# Minibinder edits against an SDR family oxidoreductase

The target was an SDR family NAD(P)-dependent oxidoreductase from Alphaproteobacteria.

Target sequence, possibly a single domain: MSLFDLSGKVAVITGSSRGIGKAIAERMAEHGAKVVISSRKQDACDAVAKSINDAHGAGTALALAANISSKDDLKRLAQEATEKFGKIDALVCNAASNPYYGPQAGINDDQFRKILDNNIVANHWLISEVVPQMIKRKDGSITIVSSIGGLKGSTVIGAYC

Starting binder sequence: SSYVRIVDVEADDDNVTVTLIDSDGNTLTVTIPLPDGDEPNKTVAELGDVEIKIMVFKDEDGNLTLLVLPFPKHHHHH

This is the structural model for those sequences.
């Protein structure tokens, strides 16, 4: 059996109703974690949470829709996740907003700034809601997901001890 | 302090190699085989006071995603 064990851990994964965020949540649940599935649409989150609960037992996943562009939504996400599971051990920031897809030369400075602002600001808001409990508990993990090509040289990933 | 930073990520046809640095300047290089199927490859490593759980995912387009989960090592009761 793998040393990779997440039993007793509670994870919040943003952008987890599809794609890589869903895969992360599924694999974390497979290794014993409780997981909070979050994206903009509650019904999409419900579907993923149901699938995880069917596979790994009732109470494994909780669906909590949140708009990463809304500070109030992110506050509620952290609060309700903590209320349901008692804590948040791992925050996996995967949600992104990229409102423009065009030719590579077609992204203007304003579009680029919006992409950076949404990803940076939303991660900051959610991290700020979760860090206090991690500090009090002296335990926790925060990960910001990026493609391999985007991980060059500057990504900070923390454990609070 | 207890944080871990990714300094370098390299991939070839067979492996992803990740170099991590902690807040004390200690480094760790970890090589993980690329996933062969839908299951991510996984490993556990240690750097200073931090246990690091790593998964490598490969999507249908061949894009790689690295999940690095640093947790404090176990501590004993006082």
């Amino acid at each position: 059996m793998s040393l990779f064990d997440l039993s007793g851990k509670v994870a919040v994964i943003t952008g987890s109703s599809r794609g890589i965020g869903k895969a992360i949540a599924e694999r974390m649940a497979e290794h014993g974690a409780k997981v909070v599935i979050s994206s903009r649409k509650q019904d999409a989150c419900d579907a993923v949470a149901k699938s995880i609960n069917d596979a790994h037992g009732a109470g494994t996943a909780l669906a909590l829709a949140a708009n990463i562009s809304s500070k109030d939504d992110l506050k509620r996400l952290a609060q309700e996740a903590t209320e349901k599971f008692g804590k948040i051990d791992a925050l996996v920031c995967n949600a992104a907003s990229n409102p423009y897809y065009g030719p590579q030369a077609g992204i203007n400075d304003d579009q680029f700034r919006k992409i950076l602002d949404n990803n940076i600001v939303a991660n900051h808001w959610l991290i700020s809601e979760v860090v206090p409990q991690m500090i009090k508990r002296k335990d926790g993990s925060i990960t910001i997901v990026s493609s391999i090509g985007g991980l060059k040289g500057s990504t900070v990933i923390g454990a609070y001890c | 302090s207890s944080y871990v930073r990714i300094v370098d990520v390299e991939a070839d046809d067979d492996n992803v190699t990740v170099t991590l640095i902690d807040s004390d300047g200690n480094t760790l290089t970890v090589t993980i085989p690329l996933p062969d199927g839908d299951e991510p490859n996984k490993t556990v490593a240690e750097l200073g006071d931090v246990e690091i759980k790593i998964m490598v995912f490969k999507d249908e387009d061949g894009n790689l995603t690295l999940l690095v989960l640093p947790f404090p090592k176990h501590h004993h009761h006082h």

All structures and binding outcomes here were computed predictions, and none was measured experimentally.

## The binder's sixth strand

Step 1 was Val68Asn. Against the parent sequence (the best design so far, here the starting binder), the variant roughly tied on predicted affinity. Like valine, asparagine made a backbone hydrogen bond to target Thr143 and lay against target Ile157. It added hydrogen bonds to target Ser154, but binder Leu64 lost its backbone pairing with target Ile148, so gains and losses may have cancelled. The edit was not kept.

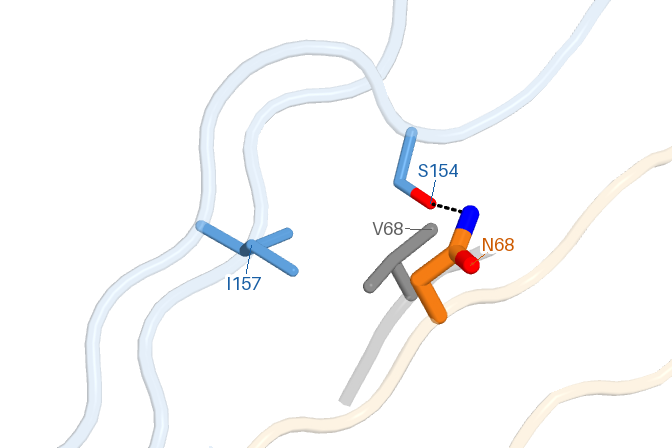
Val68Asn beside target Ser154 and Ile157, with the old side chain gray, the new one orange and target residues blue. Throughout, dashed lines are the polar contacts of just the one model drawn; the text goes by what most predictions agree on, which may be fewer bonds.

Step 2, Phe71Tyr, was logged as far worse than the parent sequence in modelled binding. Phenylalanine had nestled among target Lys9, Asp89, Ala90 and Ser141, whereas tyrosine retained only Lys9. The binder shifted, and its Ser2 and Val4 lost backbone hydrogen bonds to target Ala159 and Ile157. The site may have lacked room for the added hydroxyl, and Phe71 stayed.

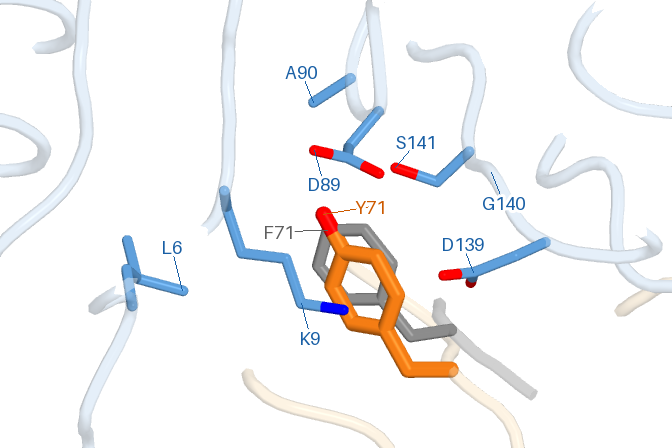
Phe71Tyr among target Lys9, Asp89, Ala90 and Ser141.

In step 3, Leu69Phe was predicted to leave complex formation about unaffected. Leucine had only grazed the target, while the larger ring settled against target Met28, Ala90 and Val92. However, the binder moved and lost the same two backbone bonds, perhaps offsetting the added packing. The parent sequence stood.

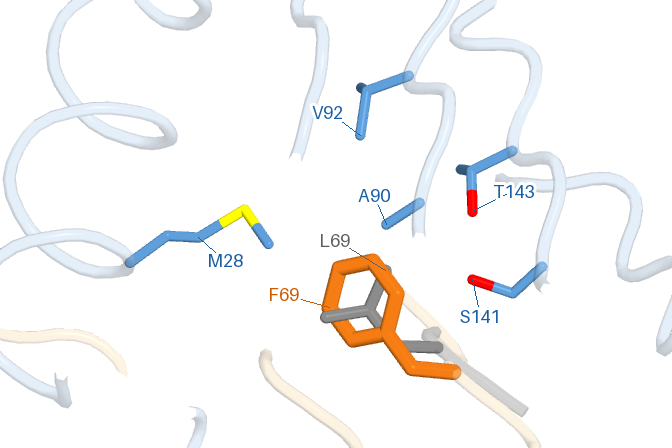
Leu69Phe near target Met28, Ala90 and Val92.

## Strand contacts and their flanks

The step 4 variant, Ile6Tyr/Asp49Gln/Lys53Asp, was expected to lose affinity and was dropped. In the binder's first strand, Ile6 had contacted target Leu151 and Ile157 and paired with the backbone of target Thr155. Tyrosine instead lay against target Ser154 and Thr155, hydrogen bonding to the latter without the backbone pairing. Binder Asp53 kept target Phe4 but lost lysine's bond to the backbone of target Asp5, and the binder's loop residue Gln49 made no lasting contact. No single edit could be blamed.

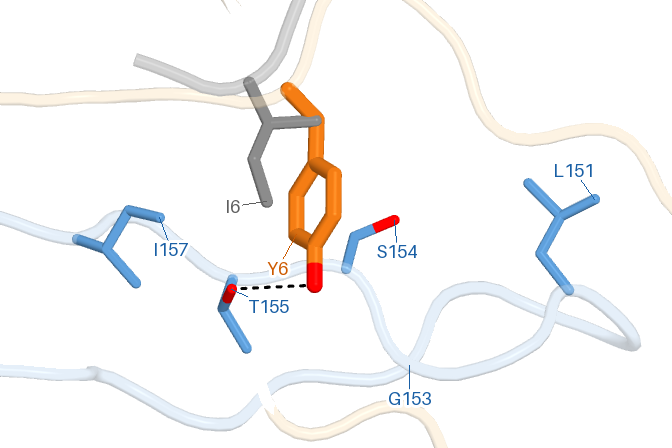
Ile6Tyr with target Leu151, Ser154, Thr155 and Ile157.

With Pro70Val made in step 5, the binder was predicted to bind better, and the edit entered the parent sequence. This sixth-strand position kept its backbone hydrogen bond to target Ser141 but gave up packing against target Ile157, Gly158 and Ala159. Nearby, binder Leu67 reached target Met28 and binder Leu69 reached target Leu6. Valine suits a β-strand better than proline does, which may have helped its neighbours settle.

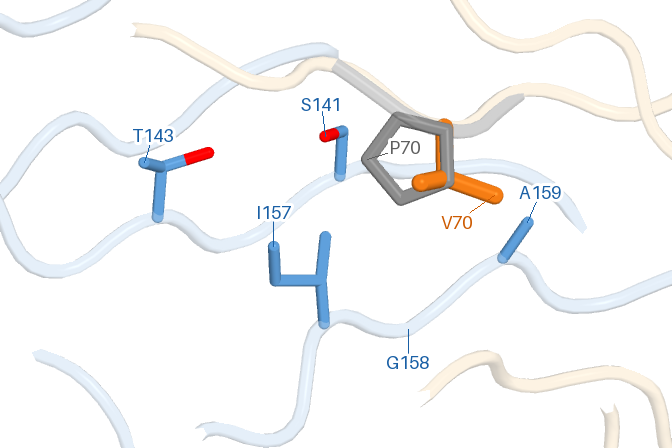
Pro70Val with target Ser141, Ile157, Gly158 and Ala159.

Step 6 flagged Thr65Gly for a predicted affinity gain, and it too was carried forward. Threonine, earlier in the same strand, had rested on target Ile20, which glycine hardly reached. The binder repositioned, gaining hydrogen bonds from its Lys42 to target His31 and from its Lys53 to the backbone of target Leu3, while its Leu67 left target Val92 and Thr143. Removing the side chain may have allowed a better overall fit.

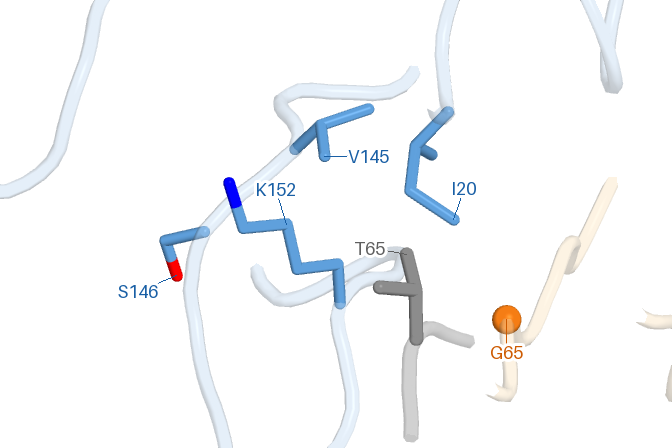
Thr65Gly near target Ile20 and Lys152.

Step 7 combined Asp59Val/Leu64Asn/Phe71Leu, which lost to the parent sequence on predicted affinity and was discarded. In the fifth strand, binder Val59 kept target Ile20 and added target Gly19. However, polar Asn64 gave up the binder's hydrophobic contact from that position to target Leu151, and binder Leu71 only skimmed the site the aromatic ring had filled. Either loss of packing could have contributed.

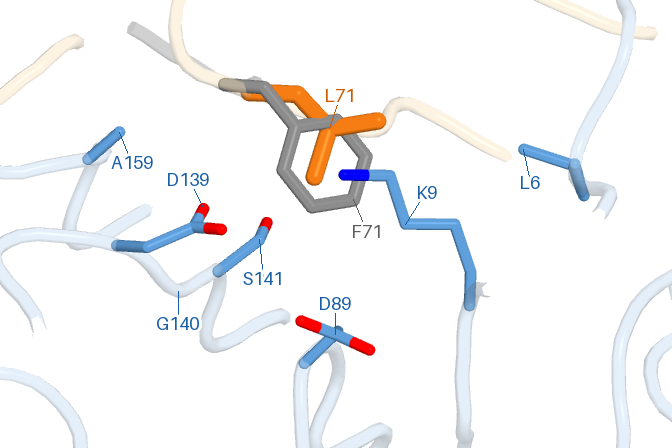
Phe71Leu among target Lys9, Asp89, Gly140 and Ser141.

Step 8, Gly65Glu, registered as worse than the parent sequence in computed binding, so glycine stayed. Glutamate restored this position's contact with target Ile20, but binder Phe57 and Asp59 both lost theirs. Together with the threonine result, this suggested that a side chain here competed with other binder residues for space around target Ile20.

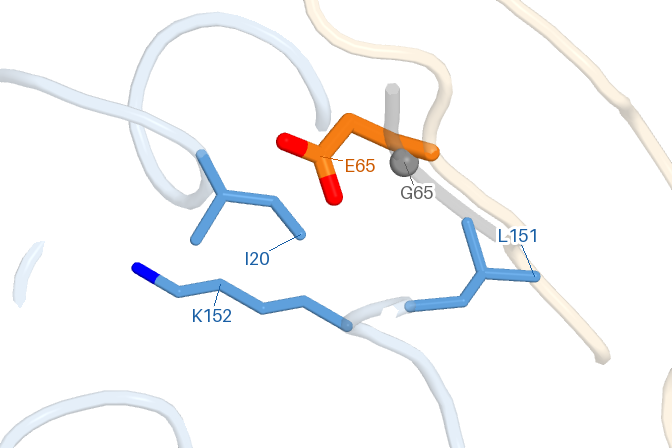
Gly65Glu with target Ile20, Leu151 and Lys152.

## The target's N-terminal loop and the interface rim

In step 9, Lys53Glu/Ile54Met/Asp59Glu was predicted to disfavor complex formation strongly and was rejected. All three edits lay in the binder's fifth strand. Lys53 had bonded to the backbone of target Leu3 and leaned on target Phe4 and Leu6, while glutamate kept only Phe4. Binder position 54 still just brushed target Phe4, and position 59 still met target Ile20. A carboxylate cannot replace lysine as a hydrogen bond donor, a plausible cause that this combination did not isolate.

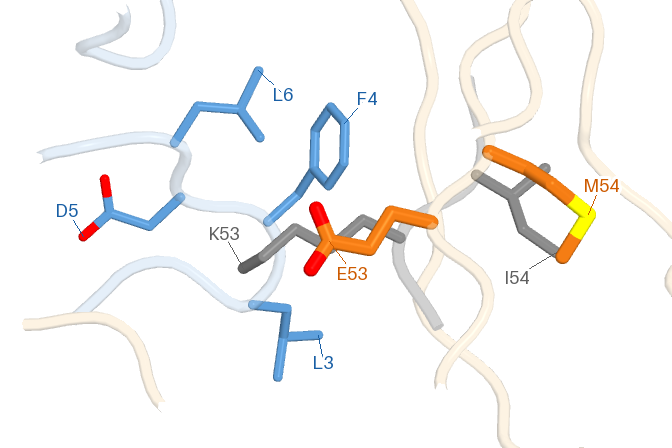
Lys53Glu and Ile54Met beside target Leu3, Phe4, Asp5 and Leu6.

The step 10 variant, Ala11Glu, was expected to keep about the affinity of the parent sequence. Neither side chain at this first-strand position held a stable target contact, which probably explained why a charge was tolerated. The parent sequence was unchanged.

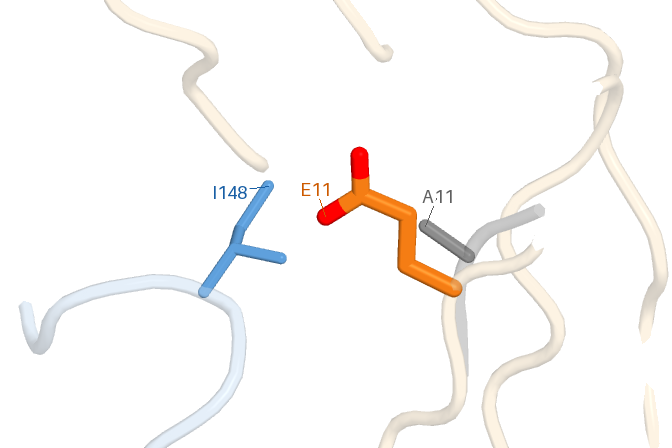
Ala11Glu shown with target Ile148.

With Glu60Lys/Val68Ala/Phe71Leu made in step 11, the binder was predicted to bind far worse, and the edits were dropped. Reversing the charge at binder loop position 60 removed a salt bridge to target Lys22. Binder Ala68 kept its backbone bond to target Thr143 but lost target Ser154, and binder Leu71 again failed to reproduce the ring's packing. This step could not separate those costs.

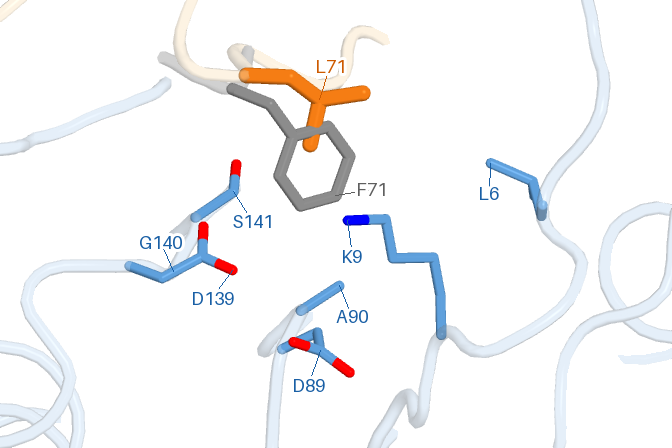
Phe71Leu with target Lys9, Asp89, Gly140 and Ser141.

## Along the sixth strand

Step 12 flagged Leu64Arg as making little difference to predicted affinity, and it was not adopted. Leucine had lain against target Leu151, whereas arginine made only glancing contact with target Ile20, Leu151 and Lys152. That leucine's packing therefore seemed dispensable.

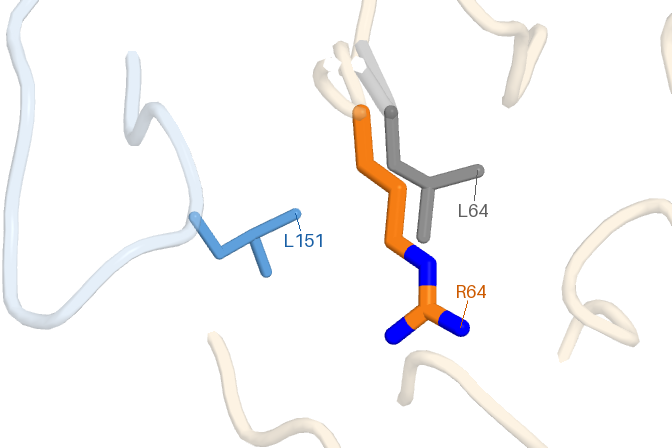
Leu64Arg beside target Leu151.

Step 13 tested Val68Ala alone, and it roughly tied with the parent sequence on modelled affinity. Alanine preserved the backbone hydrogen bonds to target Thr143 and Ser154, while its packing moved from target Ser154 to Ile157. Valine stayed, although the backbone seemed to matter more than the side chain here. The loss in step 11 thus probably came from the other edits or from the combination.

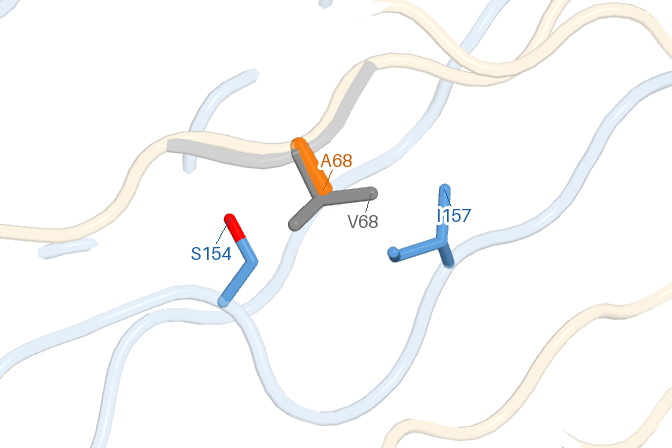
Val68Ala beside target Ser154 and Ile157.

Step 14, Met55Ile/Leu69Val/Val70Glu, was logged as far worse in predicted binding and set aside. Binder Ile55 retained methionine's contacts with target Phe4 and Arg27, but the shorter Val69 scarcely reached target Leu6 and Met28. Binder Glu70 kept the backbone bond to target Ser141 and lost packing against target Ala159. Binder Val44 and Lys53 also lost contacts with the target's N-terminal loop. Reduced hydrophobic bulk and a charge beside nonpolar surface were both plausible causes.

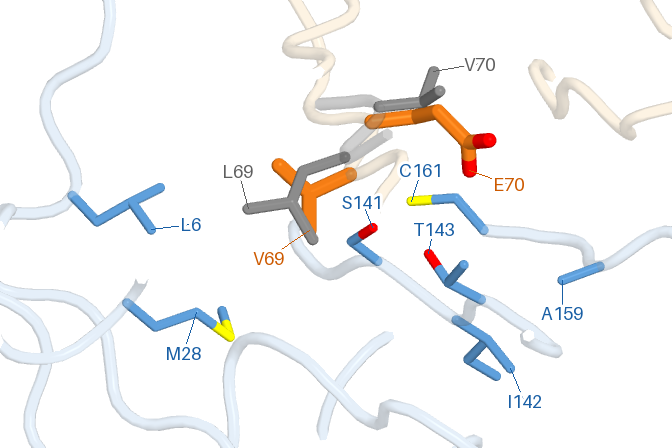
Val70Glu and Leu69Val with target Leu6, Met28, Ser141 and Ala159.

## The target's helix face and C-terminal edge

In step 15, Ser2Asn/Ala11Glu/Phe57Leu was predicted to favor complex formation, and all three edits joined the parent sequence. Near the binder's N-terminus, Asn2 traded serine's backbone bond with target Ala159 for packing against target Tyr160. Binder Leu57 kept target helix residues Ile20, Ala23 and Ile24 but released Arg27. Binder Glu11 still had no stable contact and had been neutral alone, pointing toward the other two edits, although the contacts did not clearly explain the gain.

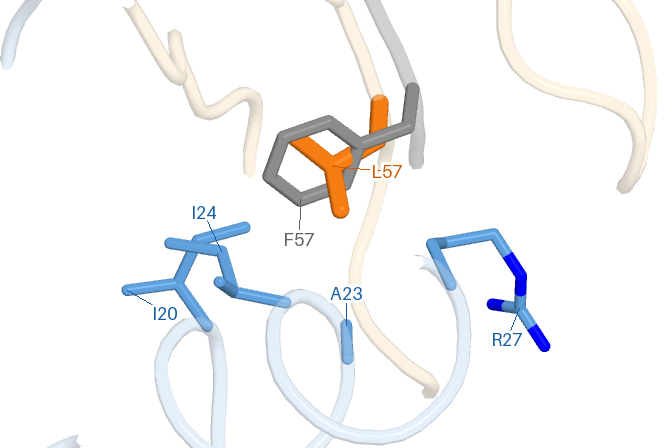
Phe57Leu against target Ile20, Ala23, Ile24 and Arg27.

The step 16 variant, Leu57Tyr/Phe71Tyr/Pro72Arg, was expected to lose a great deal of affinity and was rejected. Previously, binder Leu57 had met the target helix, Phe71 had filled the site by target Lys9, and Pro72 had rested on target Asp139 and Ala159. The variant could not be placed reliably on the target, so its contacts were unknown. Phe71Tyr was a suspect after step 2, but the other edits may also have mattered.

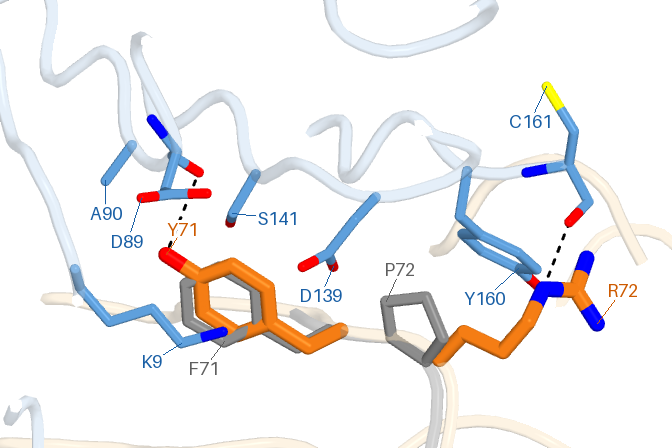
Phe71Tyr and Pro72Arg with target Lys9, Asp89, Asp139, Ser141 and Tyr160.

## The whole interface

The best design came from step 15 and carried Ser2Asn/Ala11Glu/Phe57Leu/Thr65Gly/Pro70Val. It was predicted to bind far better than the starting binder, with a confidently modelled interface.

Final binder sequence: SNYVRIVDVEEDDDNVTVTLIDSDGNTLTVTIPLPDGDEPNKTVAELGDVEIKIMVLKDEDGNLGLLVLVFPKHHHHH

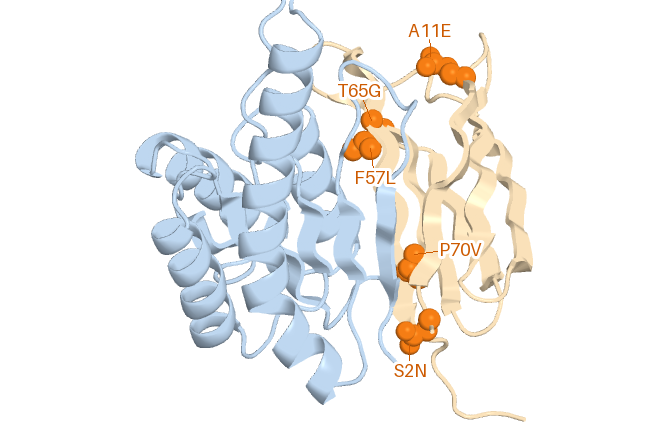
The final complex, with the target pale blue, the binder pale orange and side chains that differ from the start as orange spheres.

The predictions favored a binder held by backbone hydrogen bonds, from its positions 4 and 6 to target Ile157 and Thr155, and from 68 and 70 to target Thr143 and Ser141. Single edits supported valine over proline at binder position 70, glycine over threonine or glutamate at 65, and phenylalanine over tyrosine at 71. Binder positions 11, 64 and 68 tolerated the substitutions tried alone.

Less directly, the predictions favored leucine or phenylalanine at binder position 69 near target Met28, and a nonpolar side chain such as leucine at 57 on the target helix. They also favored keeping binder Ile6, binder Lys53 against the target's N-terminal loop, and binder Glu60 opposite target Lys22. Choices to avoid, though seen only in combinations, were acidic residues at binder positions 53 and 70, lysine at 60, and smaller side chains at 69 and 71.